# Editing a minibinder against aminoglycoside N(6')-acetyltransferase

The target is aminoglycoside N(6')-acetyltransferase from Legionellaceae.

Target sequence: MMPTNMMILLMGIAGTGKKTIGEAITTLASQFRLAHHHAWIDPVLKLLGNDAQVFWSLDDKGWAALNKARDVIFDTMTEVCSKETSFVITYELLANNSWHQEFFNQVQAVAQKRDDIGAVFWTKKGNF

Starting minibinder: MEINFKPTSEPAKKLYKAISLLIEMADLGIDFDELVKESDGADVDTAIEKFEEIIEKHLKKKKQ

This is the structural model for those sequences.
């Protein structure tokens, strides 16, 4: 029998309503908890200068720091959270960045370890 | 990038539909906060019907 837990990934550029859609999902389906990507990104960026351009121009050390913060979130999902919990994860699409591939790999690994059904939804379809 | 999504149960298929409609409303600029709050505690089918109604209404206005 296939597991019914879900891991939903909302992808898109900034300003396309990912957080609002994620919150709506948790209202419609109470087993879902929202992991909004700015929740773990912003504390790190604040220490790095809180400049709108810092996120897009991070060097390898900056990306490694964000990856460590993300590791805490994903390890919590994998090792601590109930298997009855489903997740909505938001992420911002950045063109041609290797950290996005590592992000996708990590989401897939978490879903595999939890035996979740993974789904990816793209906001603002057809305009990219 | 490899995406593995397979809605294999009716509840999962319904949720997939509801999420797709939420994305469509966001793309159209429809404010769905109140509509979602009204759907809290309702089954997903009821929410889907309401979302479809507001999208149809919005598209009709745009064609006038």
């Amino acid at each position: 029998m296939m597991p019914t837990n879900m891991m939903i990934l909302l992808m898109g550029i900034a300003g396309t309503g990912k957080k609002t859609i994620g919150e709506a999902i948790t209202t419609l389906a109470s087993q879902f908890r929202l992991a909004h990507h700015h929740a773990w990104i912003d504390p790190v960026l604040k220490l790095l200068g809180n400049d709108a351009q810092v996120f897009w121009s991070l060097d390898d050390k900056g990306w490694a720091a964000l990856n460590k913060a993300r590791d805490v979130i994903f390890d919590t999902m994998t090792e601590v959270c109930s298997k009855e919990t489903s997740f909505v994860i938001t992420y911002e699409l950045l063109a041609n960045n290797s950290w996005h591939q590592e992000f996708f790999n990590q989401v897939q690994a978490v879903a595999q370890k939890r035996d979740d059904i993974g789904a990816v939804f793209w906001t603002k379809k057809g305009n990219f | 990038m490899e995406i593995n999504f397979k809605p294999t149960s009716e509840p999962a298929k319904k949720l997939y539909k509801a999420i797709s409609l939420l994305i469509e409303m966001a793309d159209l600029g429809i404010d769905f906060d109140e509509l979602v709050k009204e759907s809290d505690g309702a089954d997903v089918d009821t929410a889907i019907e309401k979302f479809e109604e507001i999208i149809e209404k919005h598209l009709k206005k745009k064609k006038q």

All structures and binding effects here are computed predictions that only experiments could confirm.

## The first helix and its flanking contacts

The first mutant is I23Y, at a position in the binder's first helix that rests against target F121 and T123. It is predicted to be deleterious, so the starting design remains the template, the best design so far. The tyrosine adds target L10, I21 and W122 and hydrogen bonds to the F121 backbone. More contact evidently need not mean a better fit, and the ring may be awkward to accommodate.

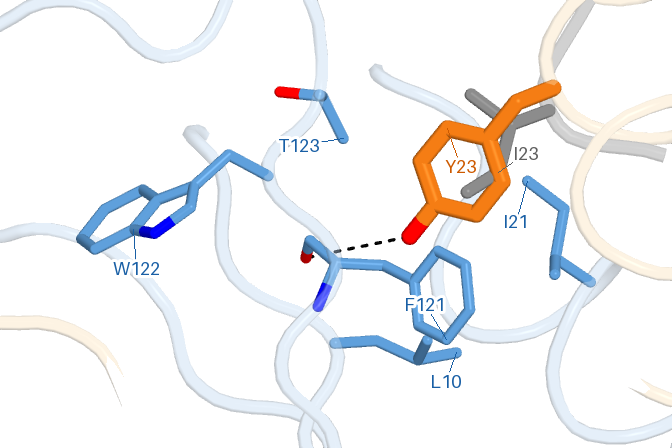
I23Y beside target L10, I21, F121, W122 and T123, with the old side chain gray, the new one orange and target residues blue. Dashes in these pictures mark polar contacts in a single prediction; the text goes by what most predictions agree on, which may be fewer bonds.

F5Y+I19M+F51Y changes the N-terminal loop at target G118 and A119, the first helix at target I8, I25 and F121, and the third helix at target L28. It is inferior by the score. Y5 shifts toward target I117 and M19 adds I21, but Y51 only grazes L28, and binder V36 and D40 lose target T27. Loosening along that helical edge could be the cost.

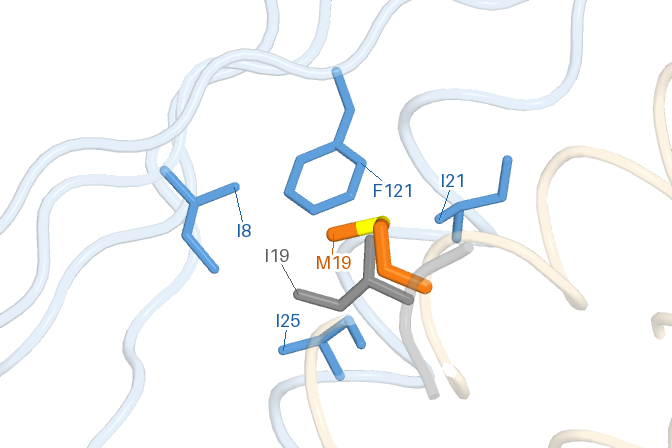
I19M among target I8, I21, I25 and F121.

In D27S+F51R, the first-helix aspartate lies just within reach of target K124 and K125, while the phenylalanine covers target L28. The mutant is predicted to be severely damaging and yields no reliable binding pose. Putting a charge against leucine is a plausible cause, though losing an acid near two lysines may also matter.

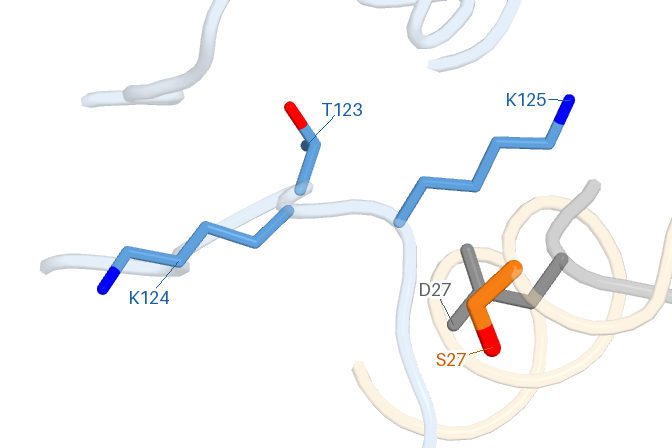
D27S near target T123, K124 and K125.

K6R+F32V+D43S+F51L edits three loop residues and the third helix. K6 skims target I117 and G118, binder F32 lies on target T20 and I21, D43 has no consistent partner, and F51 meets target L28. The result is far inferior by the score. The model cannot place this binder confidently, perhaps because two aromatic contacts shrink at once.

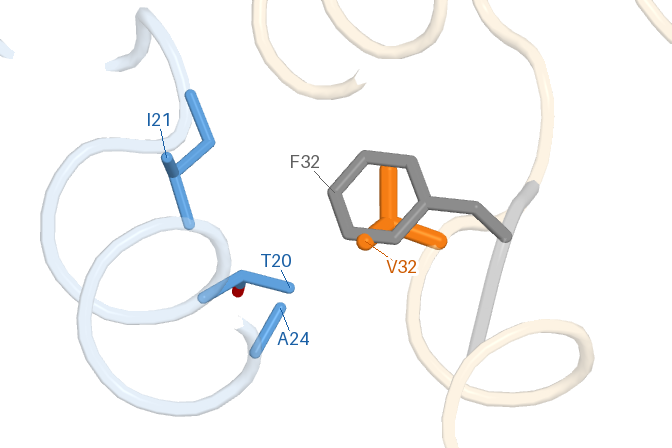
Binder F32V beside target T20, I21 and A24.

## The N-terminal loop and the start of the first helix

M1I+F5T+D27L+V36S replaces binder M1 on target F104, F5 on target G118 and A119, D27 near target K124 and K125, and second-helix V36 on target A24 and T27. It is predicted to be strongly deleterious, again without a trustworthy pose. Small polar side chains at 5 and 36 probably give up useful nonpolar packing, but no edit is tested alone.

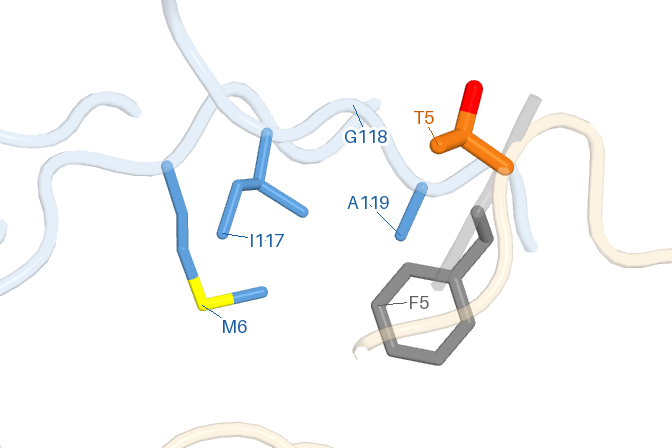
F5T with target M6, I117, G118 and A119.

L15I alters a first-helix leucine that leans on target F32. It is predicted to be beneficial and becomes the template. Isoleucine keeps that contact and adds target M6. Meanwhile, binder F5 gains target M7 and A111, and the N4 backbone hydrogen bonds to target Q108. The different branching may seat the helix so that the loop settles more snugly.

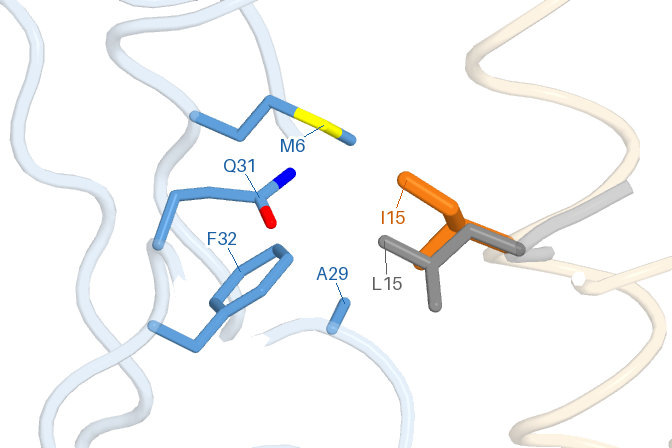
L15I with target M6, A29, Q31 and F32.

N4K swaps the loop residue whose backbone bonds to target Q108. The edit is predicted to be neutral and is not kept. Lysine makes the same bond, as one might expect when the main chain does the work.

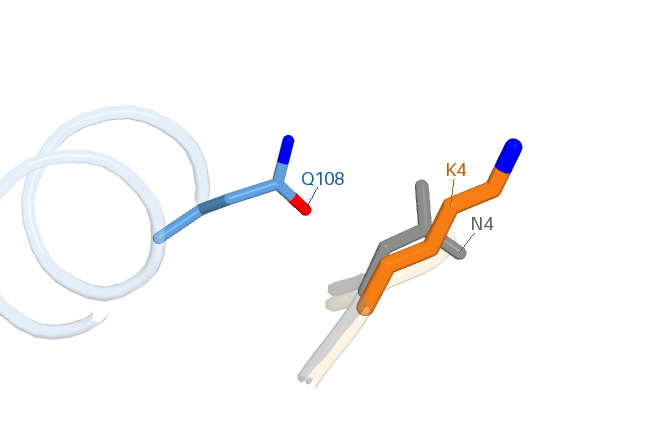
N4K next to target Q108.

I3K+K6N edits its neighbors. I3 sits against target F104 and V107, while K6 lies along target I117 and forms a salt bridge with D115. This pair is far inferior by the score. The pose moves, neither new residue holds a steady contact, and the N4 bond and the F5 contact with target M7 disappear. Removing a hydrophobic contact and a charge pair together probably unfastens the loop.

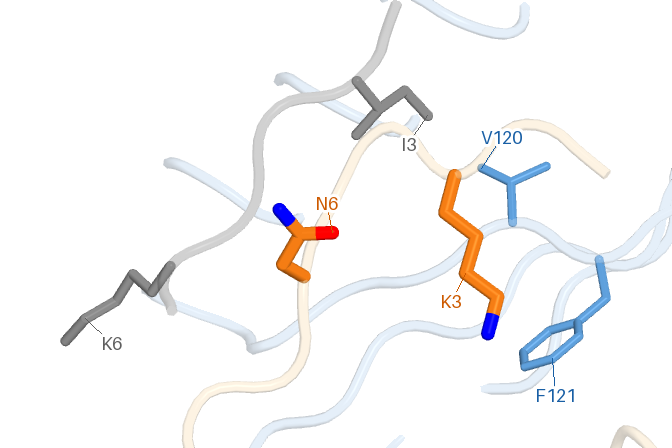
I3K and K6N with target V120 and F121, the old binder overlaid on the new pose.

Next is M1I+F5Q+I23F. Binder M1 touches target H100 and F104 and makes a backbone hydrogen bond to Q101. F5 nestles among target M7, A111 and I117 to A119, and I23 meets target I21, F121 and T123. The mutant is predicted to be damaging. I1 relocates to target F121, F23 trades T123 for L10, and Q5 retains only G118. The N4 bond and K6 salt bridge also go, suggesting that the ring at 5 helps organize the loop.

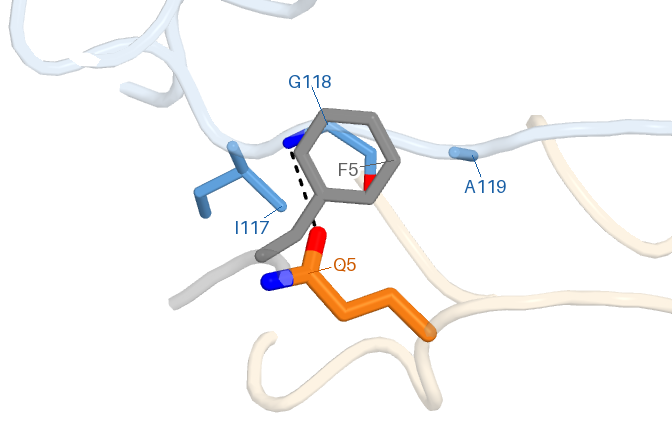
F5Q by target I117, G118 and A119, the old binder overlaid on the new pose.

## Along the first helix and back to the N-terminus

P11S+D27E edits both ends of the helix, where P11 rests on target P3 and D27 brushes target K125. It is predicted to be tolerated, and the template stays. S11 only grazes target T4, while the longer E27 reaches K124. Either both changes matter little or they offset each other.

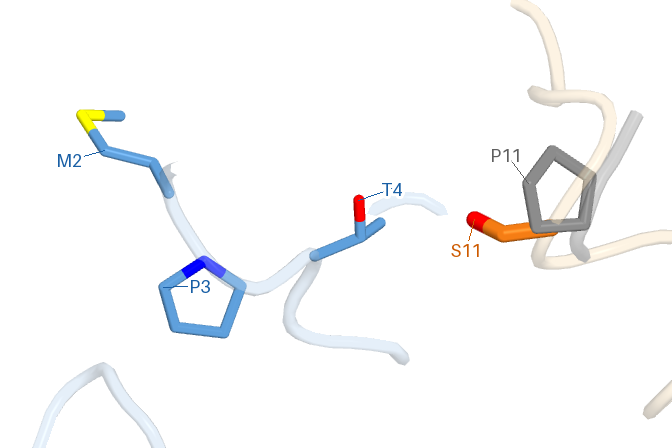
P11S near target M2, P3 and T4.

M1F+L22E+I23M changes binder M1 at target H100, Q101 and F104, L22 on target I21 and A24, and I23 on target I21, F121 and T123. It is predicted to be highly deleterious, and no dependable pose emerges. E22 is a reasonable suspect, since burying a carboxylate against a nonpolar helix face is costly, but its effect is not isolated.

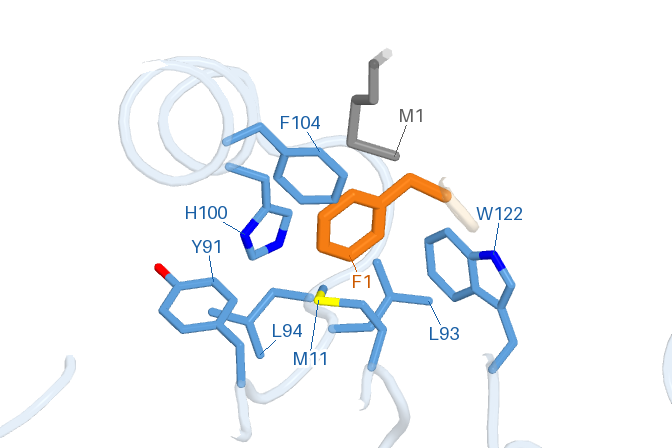
M1F with target residues including H100, F104 and W122, the mutant overlaid on the template's pose.

I23T, on its own, changes the isoleucine against target I21, F121 and T123. By the score it is greatly inferior. Threonine makes only glancing contact with I21, W122 and T123. Farther away, the N4 bond breaks and F5 leaves target M7 and A111. A side chain that is both smaller and polar seems poorly suited to this greasy patch.

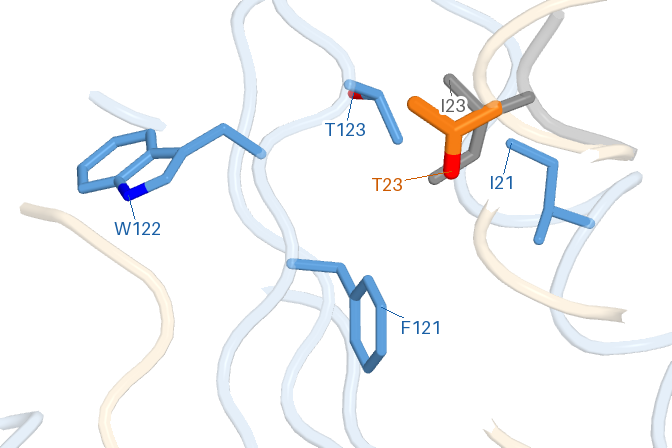
I23T beside target I21, F121, W122 and T123.

In M1L+P7F+S9M+Y16H, binder M1 starts on target H100, Q101 and F104, and loop residues P7 and S9 skim target I117. Y16 spans target M6, I8, G118, A119 and F121, donating a hydrogen bond to the G118 backbone. The mutant is predicted to be deleterious. L1 stays in place, F7 gains target A119 and M9 meets I117, but H16 keeps only F121. The loop's gains probably cannot repay that loss of coverage.

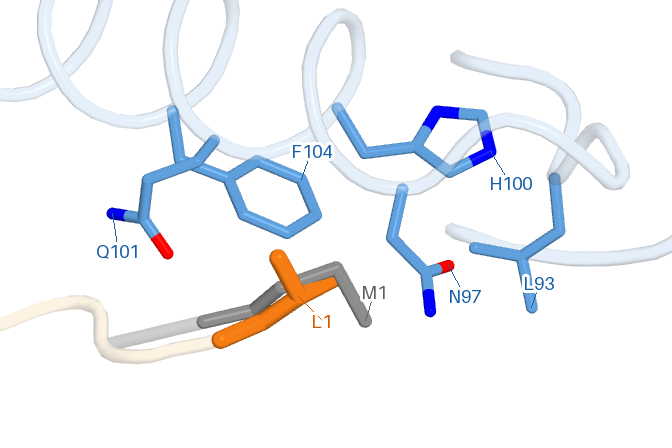
M1L with target L93, N97, H100, Q101 and F104.

P11F+I23V+A26D replaces P11 on target P3, I23 on target I21, F121 and T123, and A26 on target I21. The combination is predicted to be neutral and is not carried forward. F11 reaches target M6, Q31 and F32, and D26 keeps I21, while V23 loosens and the N4 bond is lost. Valine pulls back much as threonine does, so either its nonpolar character or the new ring at 11 may explain the milder outcome.

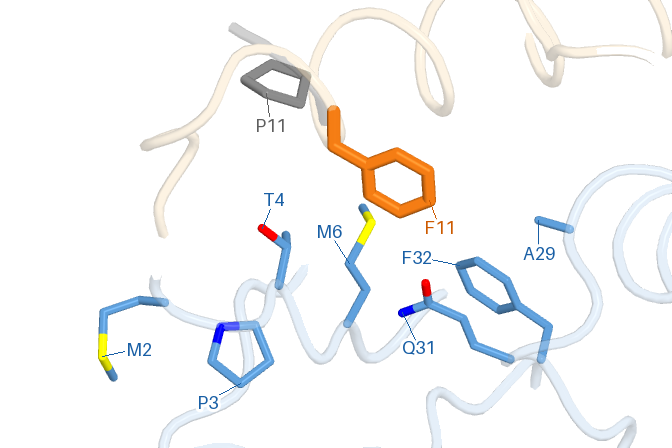
P11F with nearby target residues including P3, M6, Q31 and F32.

E2M+Y16F+I19V changes a loop glutamate at the fringe of target Q101 and Q108, the tyrosine bonded to target G118, and the isoleucine on target I8, I25 and F121. It is predicted to be advantageous, and all three edits enter the template. Binder M2 hardly reaches Q108, V19 keeps I25 and F121, and F16 preserves broad packing without the hydroxyl. Binder K6 gains a backbone-to-backbone hydrogen bond with target D116. The ring at 16 apparently matters more than its hydrogen bond, though no edit can take sole credit.

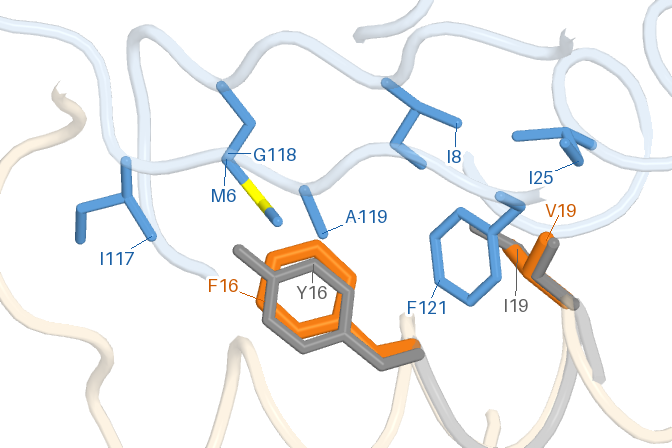
Y16F and I19V against target M6, I8, I25, I117, G118, A119 and F121.

I15E puts an acid where the binder meets target M2, P3, M6 and F32. It is inferior by the score. Glutamate keeps only M6 and F32, and the binder's backbone bond to target D116 is lost. These nonpolar neighbors offer little to stabilize a charge, which fits the preference for isoleucine.

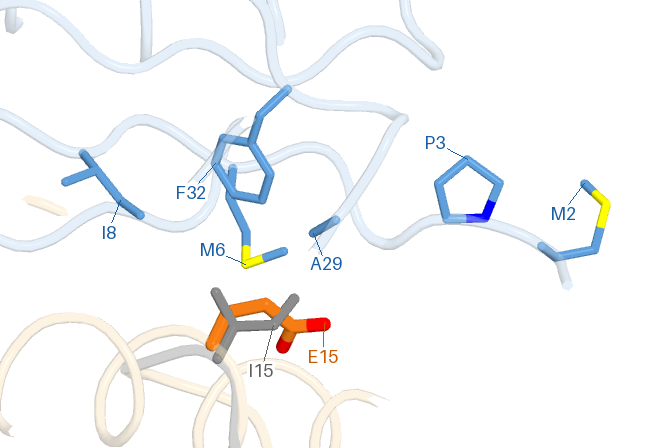
I15E among target M2, P3, M6, I8, A29 and F32.

## The helical edge and the loop's outer positions

In A26N+D27E+D40K+A47I, A26 and D27 lightly touch target I21 and K124 respectively, loop residue D40 rests on target T27, and third-helix A47 just reaches target L28. The mutant is predicted to be beneficial and becomes the template. N26 hydrogen bonds to the target T16 backbone and lies on I21, E27 meets K124, I47 presses on L28, and K40 makes only light contact. Since D27E appeared earlier in a neutral pair, the new bond and fuller cover of L28 are likelier explanations.

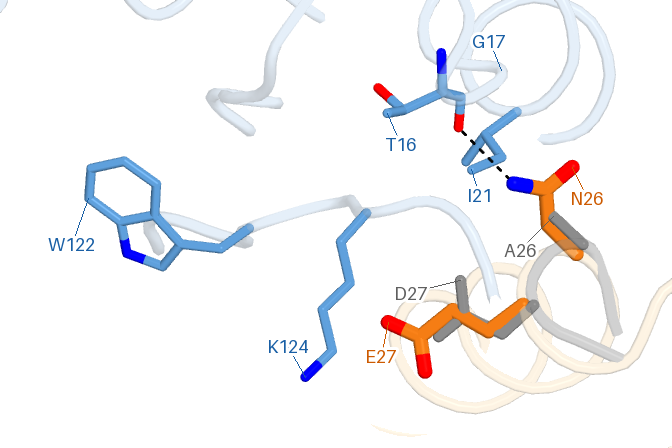
A26N and D27E with target T16, G17, I21, W122 and K124.

M1S+S9N edits two loop residues that are now peripheral, binder M1 skimming target Q101 and F104, and S9 skimming target I117. It is superior by the score, and both edits are kept. S1 has no steady partner and N9 remains marginal. Binder A12 regains a contact with target M6, but the contacts offer no clear explanation.

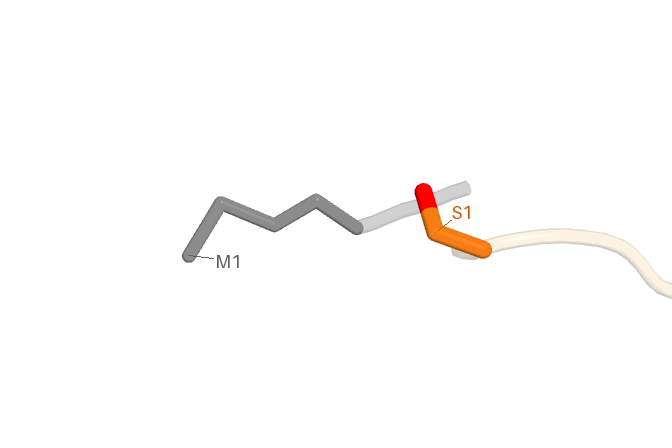
M1S with the old binder overlaid on the new pose and no target residue close enough to draw.

## What the target wants

The best design carries M1S+E2M+S9N+L15I+Y16F+I19V+A26N+D27E+D40K+A47I. It is far superior to the start by the score, and its interface is predicted with confidence.

Final minibinder: SMINFKPTNEPAKKIFKAVSLLIEMNELGIDFDELVKESKGADVDTIIEKFEEIIEKHLKKKKQ

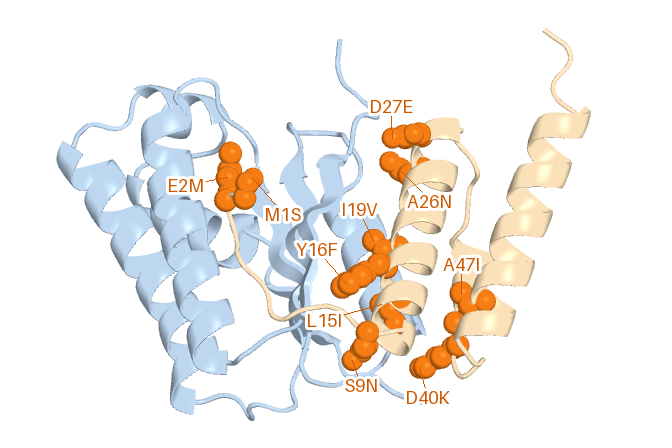
The final complex, with the target pale blue, the binder pale orange and side chains that differ from the start as orange spheres.

The predictions favor a hydrophobic first helix: isoleucine at 15 against target P3, M6 and F32, phenylalanine at 16 across target M6, I8 and I117 to F121, and aliphatic side chains at 19, 22 and 23 over target I21, A24, I25, L28 and F121. In the loop, they favor I3 by target V107, F5 between target M7 and A111, and K6 paired with target D115, with backbone bonds to Q108 and D116. At the helical edge, the favored design bonds N26 to target T16 and covers target T20, A24 and L28 with binder F32, V36, I47 and F51.

Positions 1, 4, 9 and 11 appear more flexible. Single edits argue against glutamate at 15 and against tyrosine or threonine at 23. Combined edits, less conclusively, argue against replacing F5 or F51, histidine at 16, and charges at 3 or 22.